The target is a bacterial tetratricopeptide repeat protein: MVSKEDKLKLLVFYKKGLEFYMKREFDKASDYFSKCLEIDPDDGPSKVYLDRCKEYIVTPPPQDWDGVFEMKSK

The starting binder is an antibody Fv: VH: EVQLLESGGGLVQPGGSLRLTCATSGFTFSDYSMSWVRQAPGKGLEWVSSYIVSIDFSYYADSVKGRFTISRDNSKSTLSLHMNSLRAEDSALYFCAKALGPYLSSGHFDSWGQGTLVTVSS VL: DIQMTQSPSTLSASVGDRVTITCRASQSIRQYLAWYQQKPGKAPKLLIYTASTLQSGVPSRFSGSGSGTEFTLTISSLQPDDFATYYCQHYYTPPYTFGQGTKVEIK

Predicted complex (target, then binder):
Amino acid sequence: MVSKEDKLKLLVFYKKGLEFYMKREFDKASDYFSKCLEIDPDDGPSKVYLDRCKEYIVTPPPQDWDGVFEMKSK
Amino acid sequence: EVQLLESGGGLVQPGGSLRLTCATSGFTFSDYSMSWVRQAPGKGLEWVSSYIVSIDFSYYADSVKGRFTISRDNSKSTLSLHMNSLRAEDSALYFCAKALGPYLSSGHFDSWGQGTLVTVSS
Amino acid sequence: DIQMTQSPSTLSASVGDRVTITCRASQSIRQYLAWYQQKPGKAPKLLIYTASTLQSGVPSRFSGSGSGTEFTLTISSLQPDDFATYYCQHYYTPPYTFGQGTKVEIK
């Protein structure tokens, strides 16, 4: 399915995605998680972060946010 | 005024190659993601490829992956689509389209060219 | 891949009618949905993006609503210029799939 070399590339993009996510640059973070999914469409963590980024682009988390995803139904 | 003008279409045999070009003006080319969308005669719209500025990366529809290459020349404000190993199902009017920003999240197209026709037949 | 299904495929209407077109995504695309108008021999024209935001220069009789998987384009009072084919398109993540189109015809 995904080669060892492809998994290493995915980790590079994933780390970049997390970096921008923590900086609150959700458009750019989302783009990096999308690159991860191009390599492995079944990567669970990338799907989760992509979706969170898509929400946070429109509804940003509070300024005192510590990187933990808040449930909308709350 | 944003302007997009496609060229390079024509009649080609299966297995052949074409290079489509989109000449652009009226916006800062390097700030916006660009895409190719095609429409077979009498059919709906089909996304083909996008170049995403924010991550300097290109995406392709599965039907063209490995055969088509999107590229851009910022100095000339032009987008290109290099098409190899053409098939009958690639016959379509090919549109160049401009996104509203540099990200995947701005993947809706606010400006379109009038298209260039590609016909693949023996 | 996320499939986009429009209904109806063809719609006959008169000038002045309220027209409603629906678009369903096979999975949630949140609000990352655009609507386009296309007339024969012409390029598509963006009408609405982010599900409900009207593009500059588009008449206010056009409106969009929905989120998640169900979306609606409404023309409040159909005008002669509105006879065209309408497409929805998601941009949640590539591939950016289009619906199959809805042709609005005069009747």
């Amino acid at each position: 399915m995904v080669s060892k070399e492809d998994k290493l590339k995915l980790l590079v993009f994933y780390k970049k995605g997390l970096e921008f996510y923590m900086k609150r640059e959700f458009d750019k973070a989302s783009d990096y998680f999308s690159k991860c999914l191009e390599i492995d469409p079944d990567d669970g963590p990338s799907k989760v972060y992509l979706d969170r980024c898509k929400e946070y682009i429109v509804t940003p988390p509070p300024q005192d946010w510590d990187g933990v995803f808040e449930m909308k139904s709350k | 005024e944003v302007q997009l003008l496609e060229s390079g279409g024509g009649l080609v045999q299966p297995g052949g190659s074409l290079r489509l070009t989109c000449a652009t003006s009226g916006f800062t080319f390097s700030d916006y993601s660009m895409s190719w969308v095609r429409q077979a005669p009498g059919k709906g719209l089909e996304w083909v490829s996008s170049y995403i500025v924010s991550i300097d990366f290109s995406y392709y529809a599965d039907s063209v992956k490995g055969r088509f290459t999107i590229s851009r020349d910022n100095s000339k404000s032009t987008l290109s689509l290099h098409m190899n190993s053409l098939r009958a199902e690639d016959s379509a009017l090919y549109f160049c389209a401009k996104a509203l920003g540099p990200y995947l999240s701005s993947g809706h197209f606010d400006s379109w060219g009038q298209g260039t026709l590609v016909t693949v037949s023996s | 891949d996320i499939q986009m299904t429009q209904s109806p495929s063809t719609l006959s209407a008169s000038v002045g009618d309220r027209v409603t077109i629906t678009c369903r995504a096979s999975q949630s695309i949140r609000q990352y949905l655009a609507w386009y108008q296309q007339k024969p021999g012409k390029a598509p024209k963006l009408l609405i993006y982010t599900a409900s935001t009207l593009q500059s220069g588009v008449p206010s009789r056009f409106s969009g609503s929905g989120s998640g998987t169900e979306f609606t384009l409404t023309i409040s009072s159909l005008q002669p210029d509105d006879f065209a084919t309408y497409y929805c398109q998601h941009y949640y993540t590539p591939p950016y799939t289009f619906g199959q189109g809805t042709k609005v015809e005069i009747k």

The site is largely helical, with acidic Asp27, Asp31, Glu38, Asp51 and Glu55 interspersed with Lys35, Lys54 and nonpolar Leu37 and Leu50. Target residues have no prefix; H: and L: mark the binder's heavy and light chains, each numbered sequentially. All structures and binding effects here are computed predictions, not laboratory measurements.

## Design 1

L:Arg30 forms salt bridges with Asp51 and Glu55, and L:Tyr92 hydrogen-bonds to Asp51. Do L:Arg30 to Gln and L:Tyr92 to Arg reduce affinity?

Yes, predicted affinity falls sharply, and no reliable pose emerges. Disturbing both partners of Asp51 may be responsible.

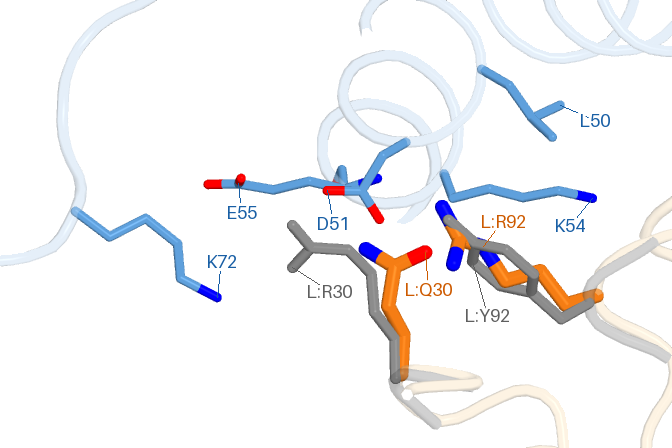
L:Arg30 to Gln and L:Tyr92 to Arg on the earlier pose (old gray, new orange), with target Asp51 and Glu55 in blue. These views use one predicted model apiece and draw its polar contacts as dashes; the discussion ignores those that don't recur across predictions.

## Design 2

H:Ser54 and H:Leu104 contact Asp31, while L:Tyr32 lies against Lys54. With H:Ser54 to Tyr, H:Leu104 to His and L:Tyr32 to Asp, does the variant bind less well?

Yes, far less well in the model. Its placement is uncertain, but tyrosine might crowd Asp31.

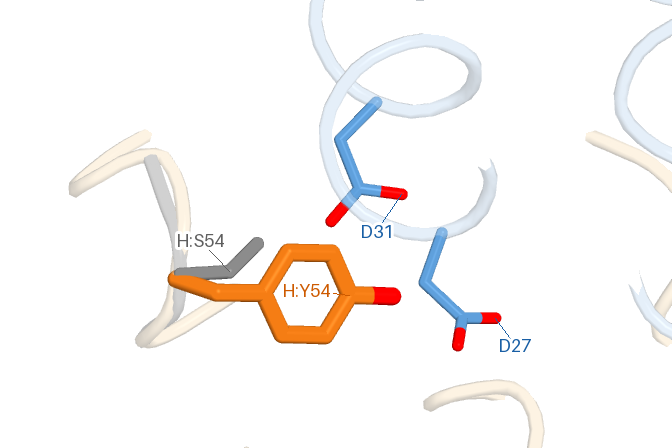
H:Ser54 to Tyr, overlaid on the earlier pose near Asp27 and Asp31.

## Design 3

H:Ser105 hydrogen-bonds to Asp27, as L:Tyr92 does to Asp51. Are H:Ser105 to Ile and L:Tyr92 to Asp likely to strengthen binding?

No, they probably weaken it greatly. There is no dependable structure, though losing two hydroxyls that face carboxylates is a plausible cause.

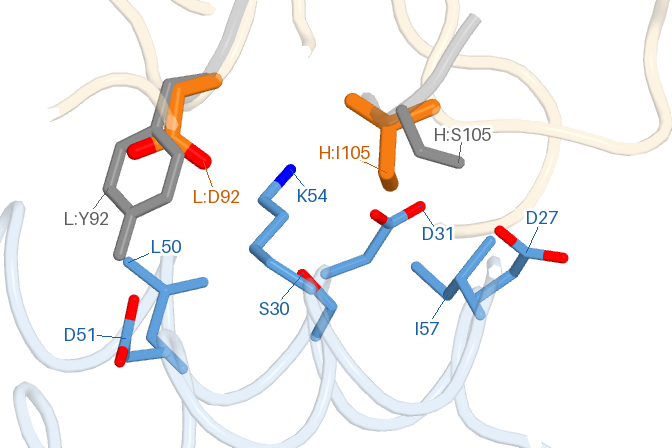
H:Ser105 to Ile and L:Tyr92 to Asp on the earlier pose, with Asp27 and Asp51.

## Design 4

H:Tyr103 rests on Asp27, Lys28 and Asp31, H:Leu104 meets Asp31, and L:Thr93 grazes Ser34 and Leu50. Do H:Tyr103 to Gln, H:Leu104 to Thr and L:Thr93 to Lys lower affinity?

Yes, computed affinity drops steeply. Without a trustworthy pose, the cause stays open.

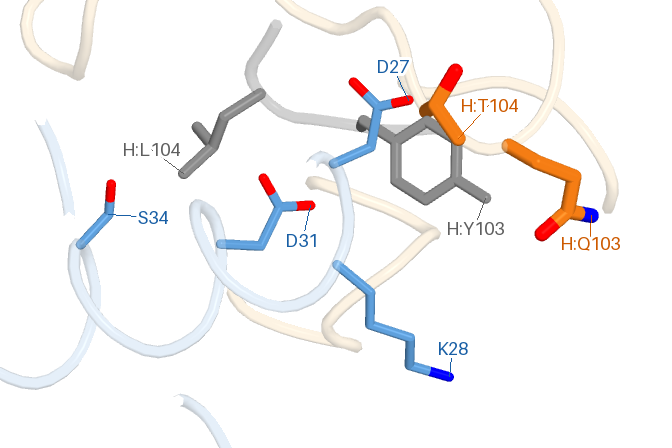
H:Tyr103 to Gln and H:Leu104 to Thr on the earlier pose, beside Asp27 and Asp31.

## Design 5

H:Tyr103 covers the Asp27 patch, and L:Gln31 touches Val58. Do H:Tyr103 to Gly and L:Gln31 to Lys make a poorer binder than the running best?

Yes, a much poorer one is predicted, with no settled pose. Perhaps nothing in this background compensates for the missing ring.

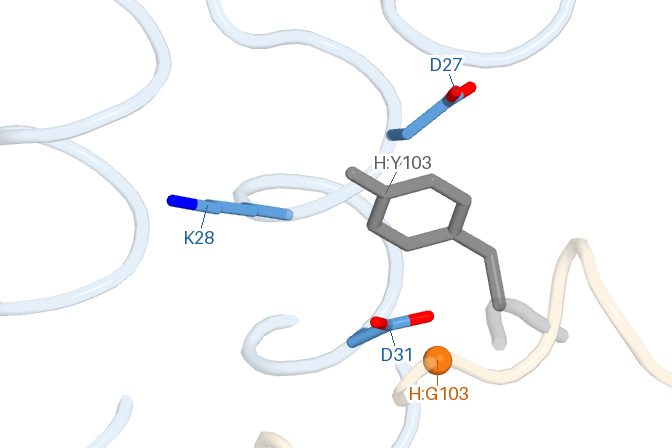
H:Tyr103 to Gly near Asp27, Lys28 and Asp31.

## Design 6

L:Tyr91 brushes Lys54, L:Arg30 pairs with Asp51 and Glu55, and H:Tyr103 leans on the Asp27 patch. Should H:Tyr103 to Leu, L:Arg30 to Asn and L:Tyr91 to Phe strengthen binding?

No, they are expected to weaken it. The pose is unresolved, but forfeited salt bridges may contribute.

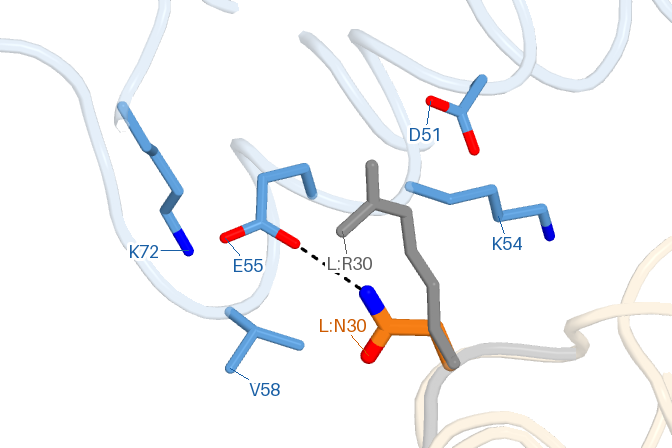
L:Arg30 to Asn near Asp51 and Glu55.

## Design 7

H:Ile55 sits against Asp31, Tyr32 and Lys35, H:Leu104 against Asp31, and L:Arg30 against Asp51 and Glu55. Do H:Ile55 to Arg, H:Leu104 to Tyr and L:Arg30 to Tyr cost affinity?

Yes, the modelled loss is large. No convincing complex forms; extra bulk around Asp31 could be why.

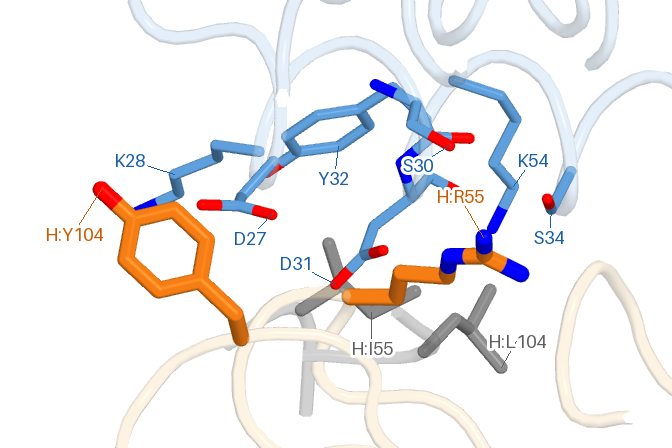
H:Leu104 to Tyr and H:Ile55 to Arg on the earlier pose, around Asp31 and Tyr32.

## Design 8

H:Leu104 bonds to Asp31 through its backbone, and L:Gln31 meets Val58. With H:Leu104 to Trp and L:Gln31 to Trp, does the variant bind less well?

Yes, predicted binding is far weaker, and the pose unreliable. Two indole rings may not fit. The starting binder remains the running best.

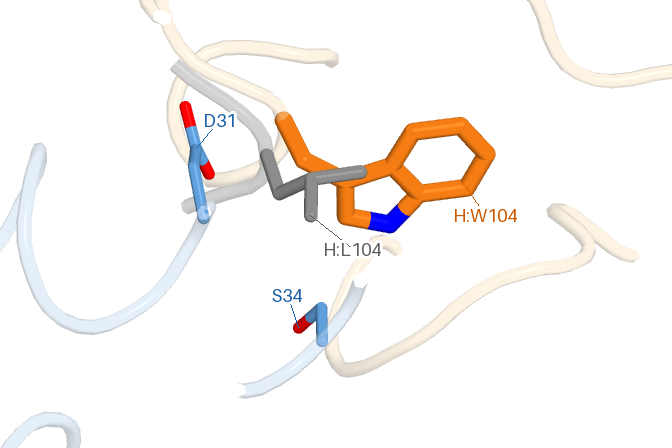
H:Leu104 to Trp beside Asp31 and Ser34.

## Design 9

L:Thr93 only skims Ser34 and Leu50, and L:Pro94 has no lasting contact. Are L:Thr93 to Leu and L:Pro94 to Asn likely to strengthen binding?

Yes, the prediction improves, and both carry forward. The leucine packs against Leu50 and the asparagine hydrogen-bonds to Glu38, although H:Leu104 loses its packing on Asp31. Two underused positions seem to gain chemically suitable partners, and either could explain the benefit.

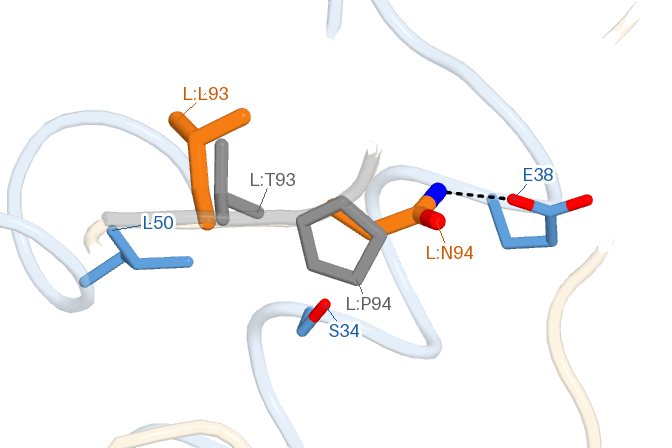
L:Thr93 to Leu and L:Pro94 to Asn with Ser34, Glu38 and Leu50.

## Design 10

H:Tyr59 rests on Glu38, and L:Tyr32 lies along Lys54, bonding to its backbone. Do H:Tyr59 to Asn and L:Tyr32 to Thr reduce affinity?

No, computed affinity seems steady, and neither is kept. H:Asn59 gains a hydrogen bond to Glu38 while L:Asn94 loses one, and the threonine scarcely reaches Lys54. With a new backbone bond from H:Ser105 to Asp31, gains may offset losses.

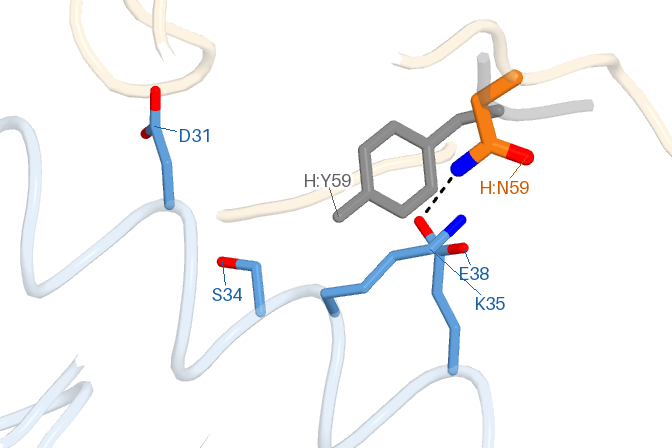
H:Tyr59 to Asn near Lys35 and Glu38.

## Design 11

H:Ile55, H:Tyr103 and the backbone of H:Leu104 all meet Asp31. With H:Ile55 to Ser, H:Tyr103 to Gly and H:Leu104 to Lys, does the variant bind less well?

No, it is predicted to bind better and becomes the running best. The pose shifts: H:Ser55 hydrogen-bonds to Asp31 through side chain and backbone, H:Lys104's backbone bonds to Asp27, and H:Phe57 settles on Asp31 and Tyr32. L:Arg30 stops packing on Lys54 and Glu55.

Smaller residues may let donors reach the carboxylates. The same glycine featured in design 5, so context appears to matter.

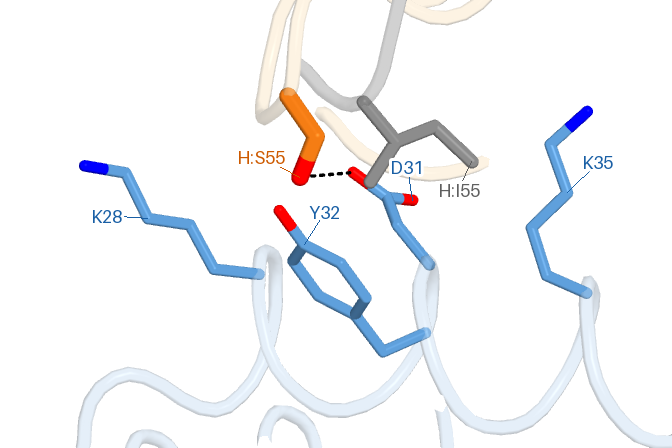
H:Ile55 to Ser beside Asp31, Tyr32 and Lys35.

## Design 12

H:Lys104 and H:Ser105 bond to Asp27, while H:Ser106 grazes Lys54. Will H:Lys104 to Leu, H:Ser105 to Gly and H:Ser106 to Glu tighten binding?

No, it probably weakens greatly, and the model finds no firm placement. A more negative loop lacking its hydroxyls may suit this acidic patch poorly.

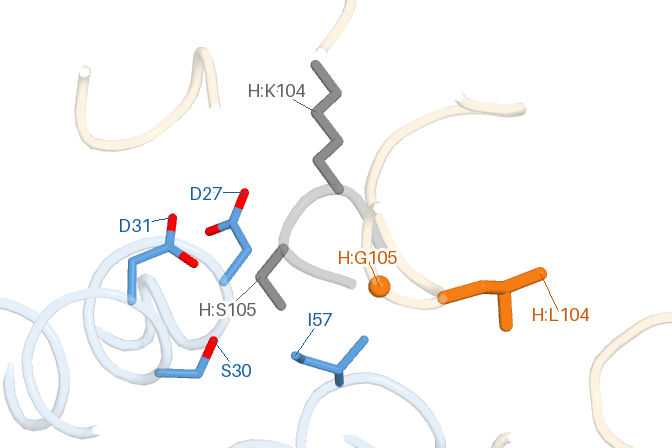
H:Ser105 to Gly and H:Lys104 to Leu near Asp27 and Asp31.

## Design 13

H:Ser105 bonds to Asp27, L:Arg30 pairs with Asp51, and L:Leu93 now touches Leu37. Do H:Ser105 to Gly, L:Arg30 to Ser and L:Leu93 to Ile reduce affinity?

Yes, modelled affinity decreases. Isoleucine still meets Leu37 and H:Ser106 gains a bond to Lys54, but the salt bridge and H:Ser105's hydrogen bonds vanish. Those polar losses probably outweigh the gain.

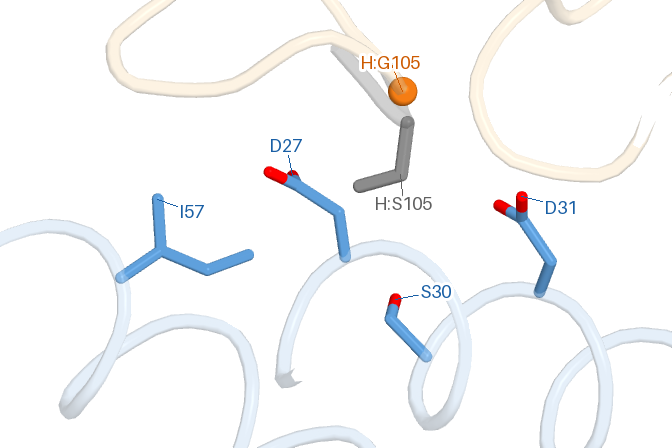
H:Ser105 to Gly with Asp27, Ser30 and Asp31.

## Design 14

H:Lys104's backbone bonds to Asp27, L:Gln27 brushes Lys47, and L:Arg30 pairs with Asp51. Do H:Lys104 to Ser, L:Gln27 to Glu and L:Arg30 to Phe give a weaker binder?

Yes, a far weaker one is predicted, without a credible pose. Each substitution makes the binder more negative, which may hurt at this acidic site.

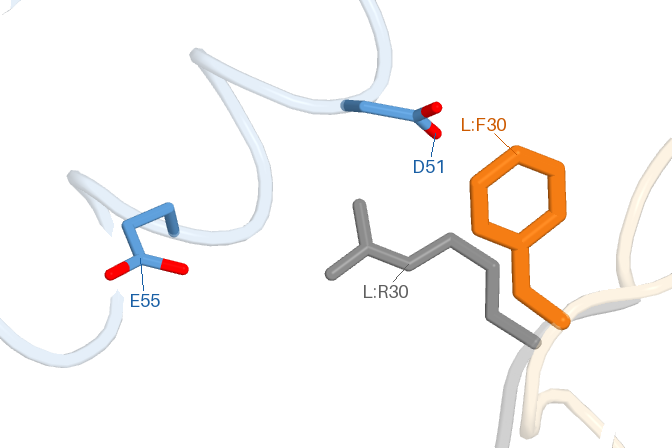
L:Arg30 to Phe, overlaid on the earlier pose near Asp51 and Glu55.

## Design 15

H:Ser58 skims Lys35, L:Arg30 holds Asp51, and L:Pro95 has no regular partner. Are H:Ser58 to Thr, L:Arg30 to Ser and L:Pro95 to Arg likely to strengthen binding?

Yes, stronger binding is expected, and all three are kept. L:Arg95 packs against Glu38, while the other two make no stable contact. H:Ser105 leaves Asp27 for Asp31, which L:Asn94 also bonds to. Positive charge near Glu38 may help, and the Asp51 salt bridge appears dispensable here.

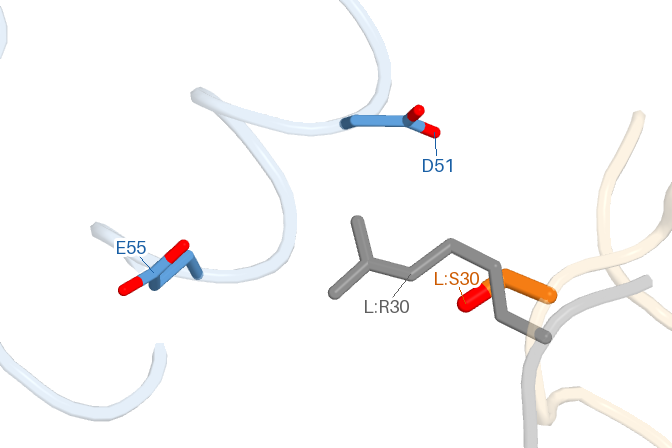
L:Arg30 to Ser near Asp51 and Glu55.

## Design 16

H:Gly103 grazes Asp27 and Ile57, H:Ser105 bonds to Ser30 and Asp31, and L:Asn94 to Asp31 and Ser34. Do H:Gly103 to Ser, H:Ser105 to Gly and L:Asn94 to Asp lower affinity?

Yes, predicted affinity plunges. The geometry is uncertain, but Asp31 would lose two donors and face a like charge.

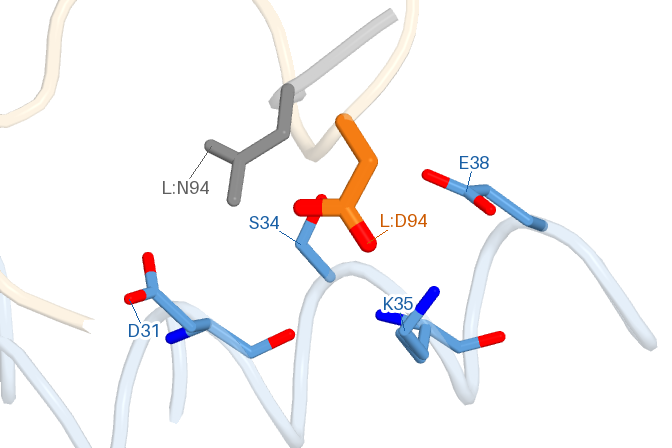
L:Asn94 to Asp on the earlier pose, beside Asp31 and Ser34.

## Design 17

Neither H:His108 nor L:Gln31 now contacts the target consistently. With H:His108 to Pro and L:Gln31 to Lys, does the variant bind less well?

No, it binds better in the model, and both are retained. L:Lys31 forms a salt bridge with Glu55, and the backbones of H:Ser105 and L:Tyr91 gain bonds to Asp27 and Lys54 respectively, though H:Tyr59 loses its packing. The charge pair is a plausible reason, but the proline, still out of contact, might help shape its loop.

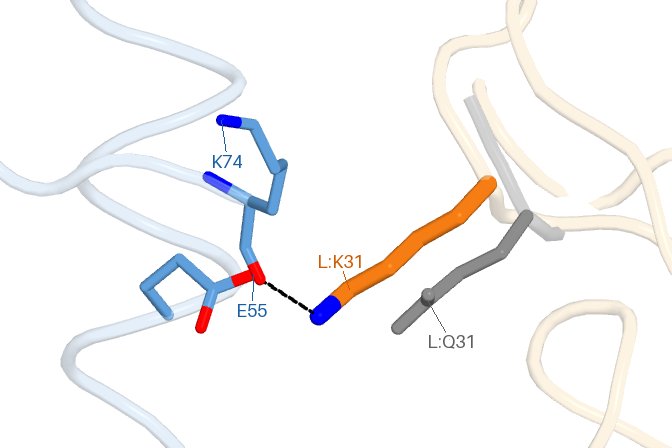
L:Gln31 to Lys near Glu55 and Lys74.

## Design 18

H:Ser55 and H:Ser105 both bond to Asp31, and L:Leu93 rests on Ser34 and Leu37. Should H:Ser55 to Val, H:Ser105 to Val and L:Leu93 to Phe strengthen binding?

No, much weaker binding is predicted. H:Val55 packs on Lys28, Asp31 and Tyr32 without hydrogen bonds, H:Val105 hardly reaches Asp27, and the phenylalanine finds no partner. The Glu55 salt bridge also disappears. Covering a carboxylate with nonpolar groups is probably costly.

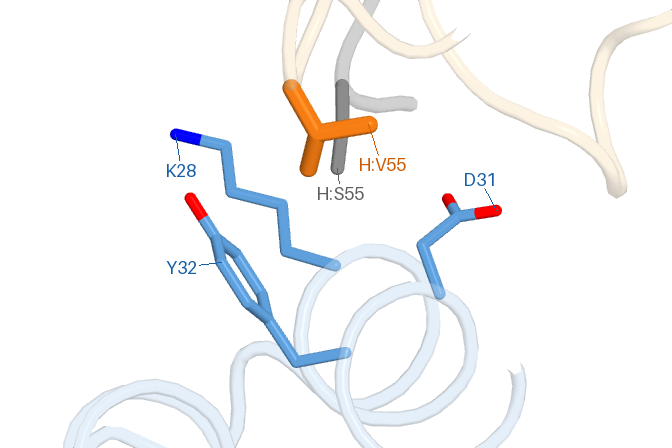
H:Ser55 to Val beside Lys28, Asp31 and Tyr32.

## What the predictions favor

Design 17 is the best overall, predicted to bind far better than the start: VH: EVQLLESGGGLVQPGGSLRLTCATSGFTFSDYSMSWVRQAPGKGLEWVSSYIVSSDFTYYADSVKGRFTISRDNSKSTLSLHMNSLRAEDSALYFCAKALGPGKSSGPFDSWGQGTLVTVSS VL: DIQMTQSPSTLSASVGDRVTITCRASQSISKYLAWYQQKPGKAPKLLIYTASTLQSGVPSRFSGSGSGTEFTLTISSLQPDDFATYYCQHYYLNRYTFGQGTKVEIK

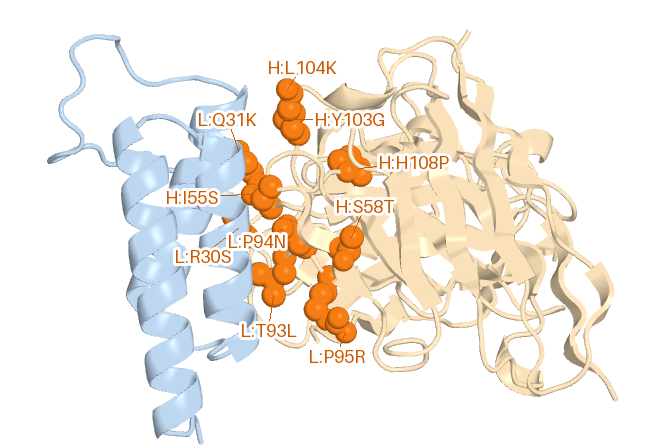
The final complex, target pale blue and binder pale orange, with substituted side chains as orange spheres.

Around Asp27 and Asp31, the predictions favor small hydrogen-bond donors: H:Ser54, H:Ser55, H:Ser105 and L:Asn94, supported by the backbone of H:Lys104. Larger side chains supply the packing, with H:Phe57 on Tyr32 and Lys35, L:Leu93 on Leu37, and L:Tyr32 and L:Tyr92 along Lys54, where they also bond to Glu55 and Asp51 respectively. Basic L:Lys31 and L:Arg95 complement Glu55 and Glu38.

The predictions discourage added negative charge, aromatic rings at H:104, and replacing H:Ser105 or L:Tyr92. Every substitution comes in a group, so these preferences are inferences that may depend on the neighboring residues.